# Antibody Fv designs against a Pam3 gp18 domain protein

The target was a cyanophage baseplate Pam3 plug gp18 domain-containing protein from Pseudomonadota.

Target sequence: MMIIPLQAVPSQALSVVLGGQNCQINVYQKSTGLFLDLYVNNAPIITAALCLDRVRLVRTTYQGFIGDLAVADTLSTSDPSYEGLGTRFQLLYLESTDL

Starting Fv, numbered sequentially along each chain: VH: QVQLVQSGAEVKKPGSSVKVSCKASGGFFIVSATHWVRQAPGQGLEWIGRIYPGFDKINYNQKFKGRATITADKSTSTAYMELSSLRSEDTAVYYCARTDEYIASIWAYWGQGTLVTVSS VL: QIQLTQSPSSLSASVGDRVTITCSASSSIRWAYWYQQKPGKAPKAWIYYTDKLMSGVPSRFSGSGSGTDYTLTISSLQPEDFATYYCQQHDRLPPTFGGGTKVEIK

All structures and outcomes described here were predicted by computation, and none was measured experimentally.

## Heavy Y52I

Predicted affinity for the target increased after heavy Y52I, in CDR-H2, relative to the starting design. Heavy Tyr52 had rested against target Met1 and Asp98, hydrogen bonding to Asp98 and to the backbone of Met1. Isoleucine gave up those hydrogen bonds but stayed in contact with both residues. A compact aliphatic side chain may have fitted this space better than the phenol ring, although the contacts alone did not explain the gain. This design became the current lead.

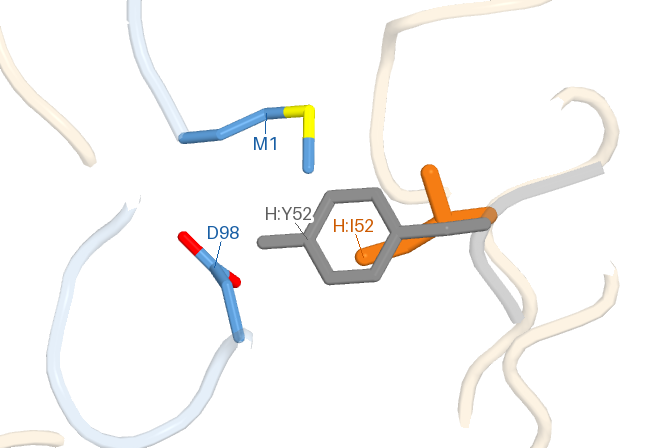
Heavy Y52I beside target Met1 and Asp98, with the old side chain in gray, the new one in orange and target residues in blue. The close-ups each come from a single predicted structure, whose polar contacts are dashed; some don't hold up in repeat predictions, and the text doesn't count them.

## Light R30M

Light R30M, in CDR-L1, counted as neutral for predicted binding. Light Arg30 had donated a hydrogen bond to the backbone of target Gly19 and leaned on target Ile66, whereas methionine only grazed these loop residues. The arginine's contacts therefore seemed to contribute little, and the current lead was kept.

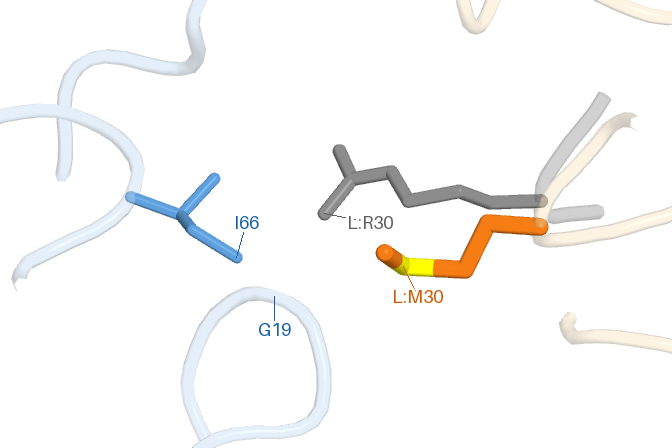
Light R30M with target Gly19 and Ile66.

## Heavy F28I

Set against the current lead, the heavy F28I design was indistinguishable in modelled binding. Heavy Phe28, in CDR-H1, had lain against target Ile3, Thr74 and Gln90, and isoleucine reached the same residues. A branched hydrophobic side chain apparently covered this patch as well as an aromatic ring did. The mutation was not carried forward.

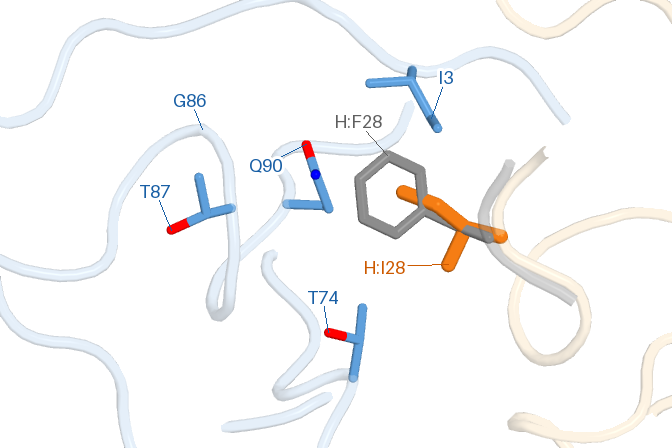
Heavy F28I among target Ile3, Thr74, Gly86, Thr87 and Gln90.

## Light R30L

Light R30L left computed target engagement comparable to that of the current lead. Leucine cannot reproduce arginine's side-chain hydrogen bond to the target Gly19 backbone, and it also lost touch with target Ile66, leaving no lasting contact. As with methionine, the loss had no evident cost. The lead retained light Arg30.

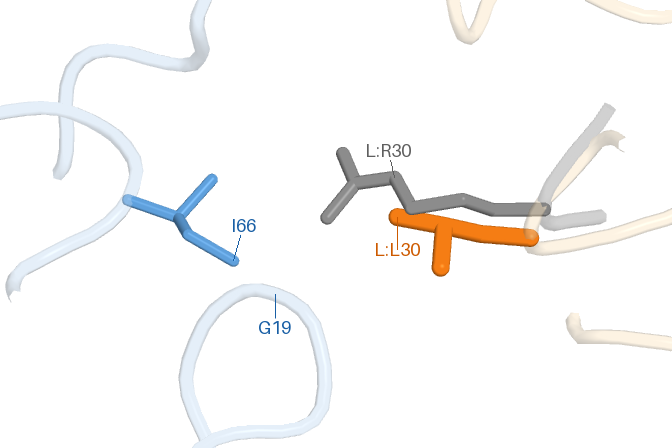
Light R30L shown with target Gly19 and Ile66.

## Light R30I

With light R30I, interaction with the target was predicted to be unaffected. The β-branched isoleucine made no persistent contact in place of those between arginine and target Gly19 and Ile66. Taken together, methionine, leucine and isoleucine suggested a peripheral position that offered no reward for a hydrophobic side chain. The current lead stood.

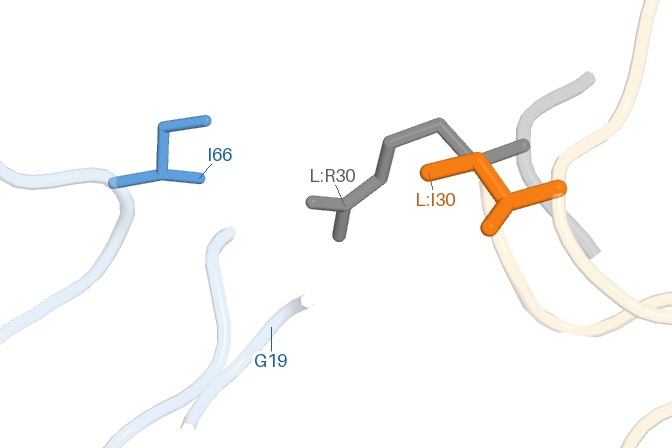
Light R30I and target residues Gly19 and Ile66.

## Heavy G54V

Predicted affinity rose sharply over the current lead following heavy G54V, in CDR-H2. Heavy Gly54 had met target Arg54 through a backbone hydrogen bond, and valine supplied a side chain that packed against that residue. Nearby, heavy Phe55 gained contact with target Leu94, and heavy Lys57 with target Asp98. Elsewhere, heavy Phe28 parted from target Gln90, and light Arg30 lost its bond to target Gly19.

Arginine has a long aliphatic stem that can pair well with a small hydrophobic group. Valine plausibly filled space that glycine had left empty and helped seat the rest of CDR-H2. The design became the current lead, carrying heavy Y52I and G54V.

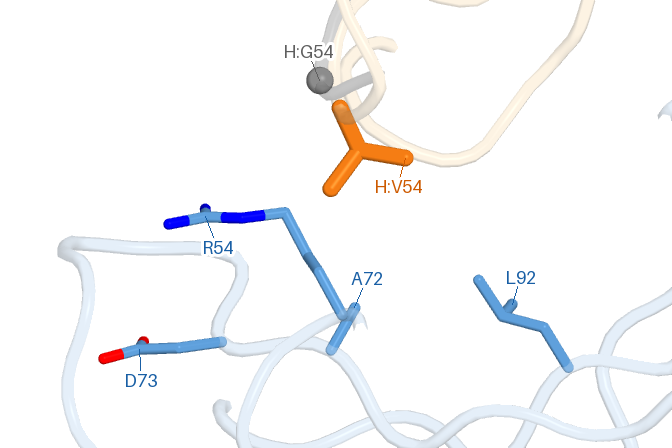
Heavy G54V with target Arg54, Ala72, Asp73 and Leu92.

## Heavy K57V

Heavy K57V, also in CDR-H2, was a setback for predicted binding. Heavy Lys57 had stretched along target Asp98 and Leu99 and hydrogen bonded to the backbone of Leu99, at the end of the target chain. Valine held no stable contact there. It probably lacked both the reach and the polar tip needed to engage this segment, and the mutation was dropped.

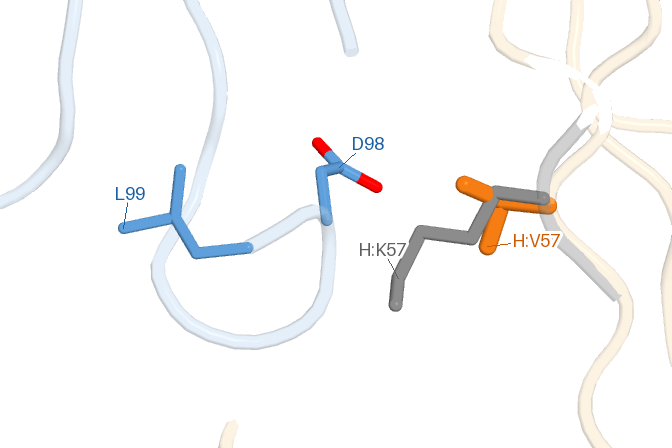
Heavy K57V with target Asp98 and Leu99.

## Heavy S105D

Compared with the current lead, the design carrying heavy S105D in CDR-H3 was predicted to bind about equally well. Heavy Ser105 had hydrogen bonded to target Glu95. Aspartate instead bonded to the backbone of target Met1 and pressed against Glu95, placing its negative charge near both Glu95 and Asp98 of the target. Heavy Ala104 also picked up contact with target Met2, and light Arg30 formed a salt bridge with target Glu95. Charge repulsion may have cancelled the benefit of the new contacts. The lead was unchanged.

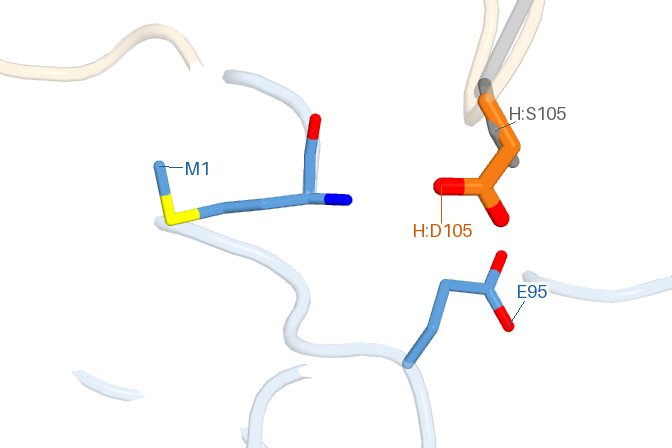
Heavy S105D with target Met1 and Glu95.

## Heavy F55Q

The effect of heavy F55Q, in CDR-H2, was a large reduction in modelled target engagement. In the current lead, heavy Phe55 lay against target Met1, Arg54, Leu92 and Leu94, a largely nonpolar patch whose leucines sit on a strand. Of these, glutamine kept only Met1, while adding a hydrogen bond to the target Asp98 backbone.

Neighbouring contacts shifted too. Heavy Ile52 and Lys57 stopped packing against target Asp98, although Lys57 now bonded to its backbone. Heavy Arg50 settled against target Thr97, and heavy Val54 against target Met1. These additions apparently could not make up for burying an aromatic ring against the leucines, so the lead kept heavy Phe55.

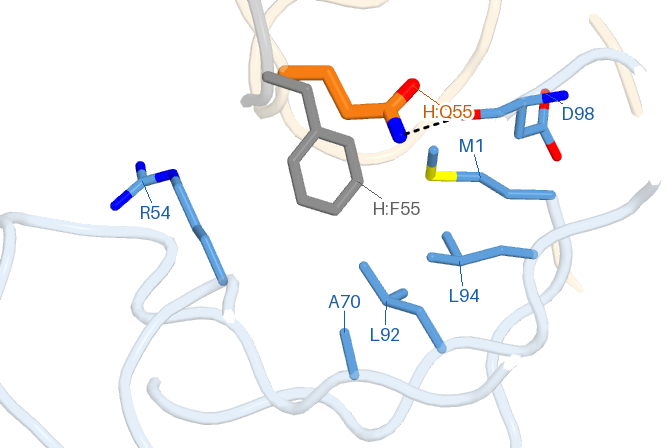
Heavy F55Q among target Met1, Arg54, Ala70, Leu92, Leu94 and Asp98.

## Heavy S105G

With heavy S105G, interaction with the target was predicted to be more favourable than in the current lead. Serine's hydrogen bond to target Glu95 was replaced by one from the glycine backbone. The adjacent heavy Ala104 came to rest on target Met2 and Glu95, and light Arg30 regained its bond to the target Gly19 backbone.

Glycine takes up little room and allows backbone angles that other residues disfavour, which may have let CDR-H3 sit closer while still bonding to the glutamate. The mutation joined heavy Y52I and G54V in the current lead.

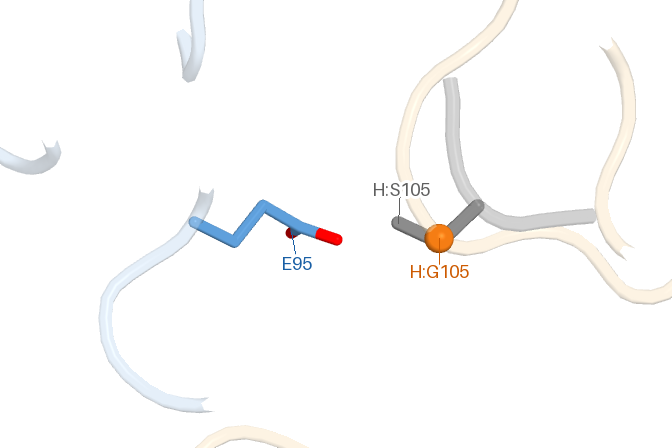
Heavy S105G beside target Glu95.

## Heavy F28Y

Computed affinity was maintained after heavy F28Y. In the current lead, heavy Phe28 packed only against target Ile3, and tyrosine did the same, with no hydrogen bond from its hydroxyl to the target. Along with the earlier isoleucine design, this suggested that several bulky side chains could serve at this CDR-H1 position. Phenylalanine was retained.

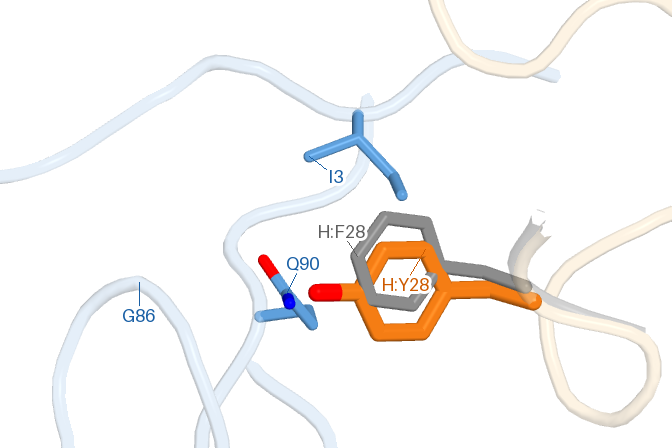
Heavy F28Y with target Ile3, Gly86 and Gln90.

## Light Y33H

Light Y33H, in CDR-L1, was neither a winner nor a loser for predicted binding. Light Tyr33 had only brushed target Glu95, and the smaller histidine made no consistent contact with the target. Heavy Lys57 also lost its packing against target Asp98. Neither contact appeared essential, and the mutation was not adopted.

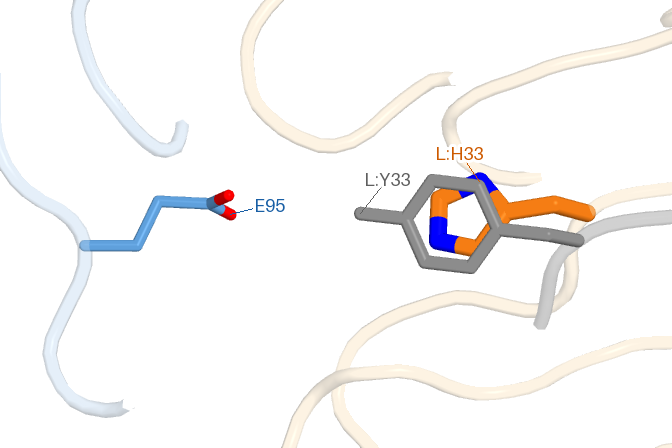
Light Y33H with target Glu95.

## Heavy R50K

When the heavy R50K design was set against the current lead, their modelled binding could not be told apart. Heavy Arg50, in CDR-H2, had formed a salt bridge with target Asp98 and a hydrogen bond to the backbone of target Thr97, both in a helical segment. Lysine preserved both interactions, suggesting that either positive side chain could do the job.

Heavy Lys57 no longer packed against target Asp98 and Leu99, and light His90 lost a hydrogen bond to target Glu95, without an evident net penalty. Arginine stayed in the lead.

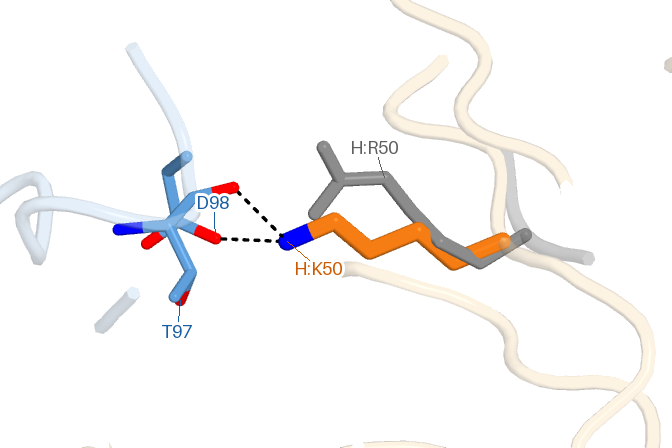
Heavy R50K beside target Thr97 and Asp98.

## Light R92S

Light R92S, in CDR-L3, had little effect on predicted target engagement. Arginine and serine each made only glancing contact with target Thr97. Removing a long, charged side chain presumably mattered little because it had no firm partner on the target. The current lead was kept.

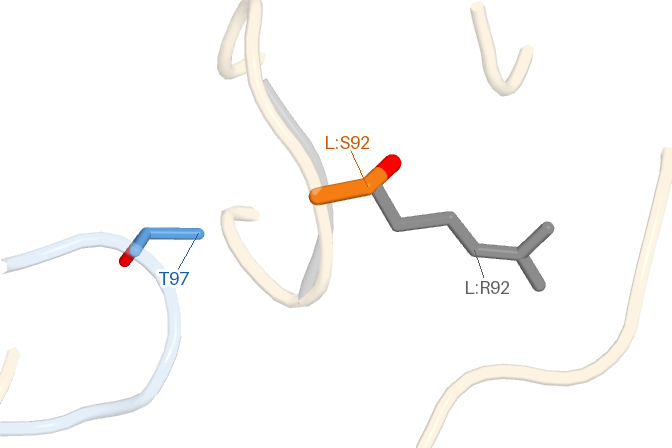
Light R92S with target Thr97.

## Light D91S

Under light D91S, the modelled interaction was essentially unchanged. Like its CDR-L3 neighbour, light Asp91 merely skimmed target Thr97, as did the serine that replaced it. The negative charge seemed neither to help nor to hinder at this edge of the interface, and the mutation was set aside.

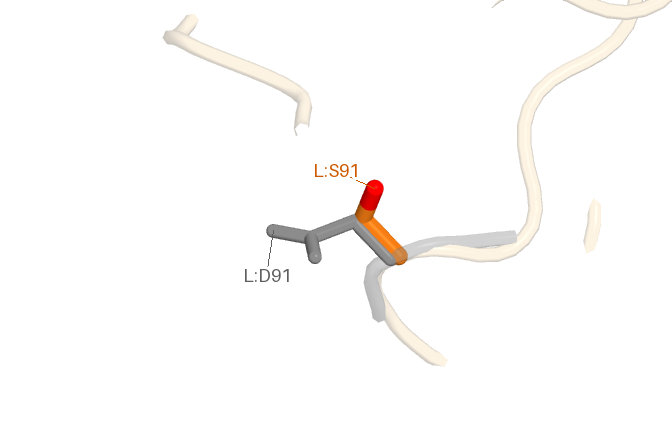
Light D91S, with no target residue near enough to be drawn.

## Heavy E101S

Expected affinity held level with the current lead following heavy E101S, in CDR-H3. Heavy Glu101 had shared a backbone-to-backbone hydrogen bond with target Ile3 and also packed against it. Serine lost the packing but kept the bond, which requires no particular side-chain group. The main chain was therefore probably the more useful part of this residue. The lead retained glutamate.

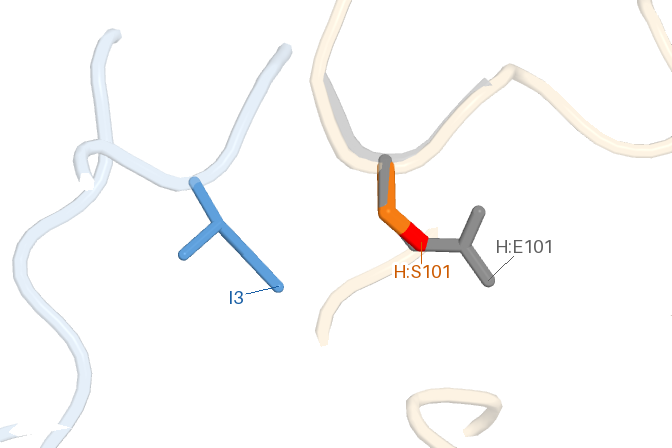
Heavy E101S beside target Ile3.

## Heavy G105R

Heavy G105R came out as a loss for predicted binding. In place of the glycine backbone's bond to target Glu95, arginine packed against that glutamate, formed a salt bridge with it and hydrogen bonded to target Thr97. Light Arg30 also paired with target Glu95, and heavy Val31 reached target Thr74. However, heavy Ala104 came away from target Glu95, heavy Lys57 came away from target Asp98, and heavy Val54 lost the backbone hydrogen bond that it made to target Arg54 in the current lead.

The bulky side chain may have disturbed the seating of both CDR-H3 and CDR-H2. Glycine had outperformed serine, aspartate had matched serine, and arginine fell behind glycine, so close fit seemed to matter more here than complementary charge. The mutation was not kept.

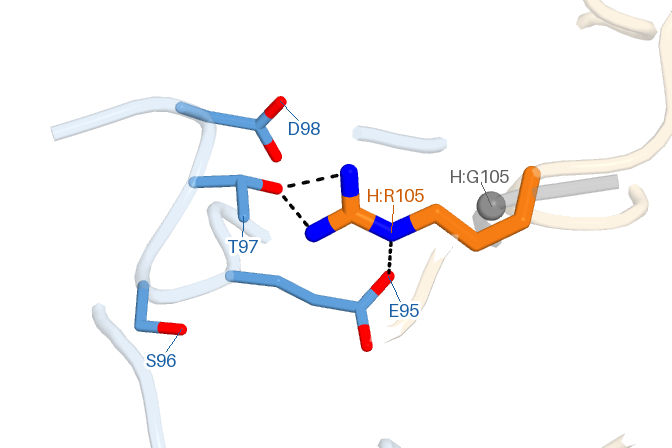
Heavy G105R with target Glu95, Ser96, Thr97 and Asp98.

## Heavy Y52I, G54V and S105G together

The best design overall carried heavy Y52I, G54V and S105G with an unchanged light chain. It was predicted to bind far better than the starting Fv, and its interface was modelled with confidence.

Final sequence: VH: QVQLVQSGAEVKKPGSSVKVSCKASGGFFIVSATHWVRQAPGQGLEWIGRIIPVFDKINYNQKFKGRATITADKSTSTAYMELSSLRSEDTAVYYCARTDEYIAGIWAYWGQGTLVTVSS VL: QIQLTQSPSSLSASVGDRVTITCSASSSIRWAYWYQQKPGKAPKAWIYYTDKLMSGVPSRFSGSGSGTDYTLTISSLQPEDFATYYCQQHDRLPPTFGGGTKVEIK

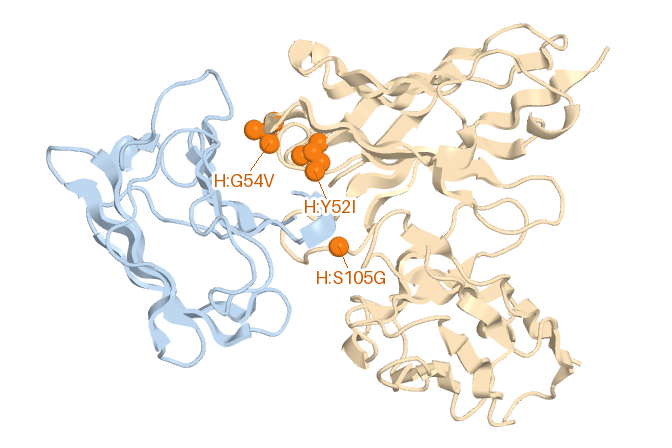
The whole final complex, with the target in pale blue, the Fv in pale orange and the changes at heavy Y52I, G54V and S105G as orange spheres.

## What the predictions favoured against this target

The predictions favoured a closely fitted hydrophobic surface on heavy CDR-H2. Heavy Phe55 covered target Arg54, Leu92 and Leu94, supported by valine at heavy position 54 and isoleucine at heavy position 52. Long, positive side chains flanked them: arginine or lysine at heavy position 50 paired with target Asp98, and heavy Lys57 reached target Leu99.

In CDR-H3, the models favoured backbone contact and a close approach. Heavy Gly105 bonded to target Glu95, with heavy Ala104 lying against target Met2, Tyr93 and Glu95, while heavy position 101 held target Ile3 through its main chain as either glutamate or serine. Heavy Val31 and Tyr102 and light Trp31 and Leu93 also touched the target, but their preferences were not tested. Heavy position 28 and light positions 30, 33, 91 and 92 tolerated the mutations tried without benefiting from them.

The predictions argued against trading the ring at heavy position 55 for a polar side chain, shortening heavy Lys57 to a small hydrophobic residue, or placing a bulky residue at heavy position 105, even one that formed a salt bridge.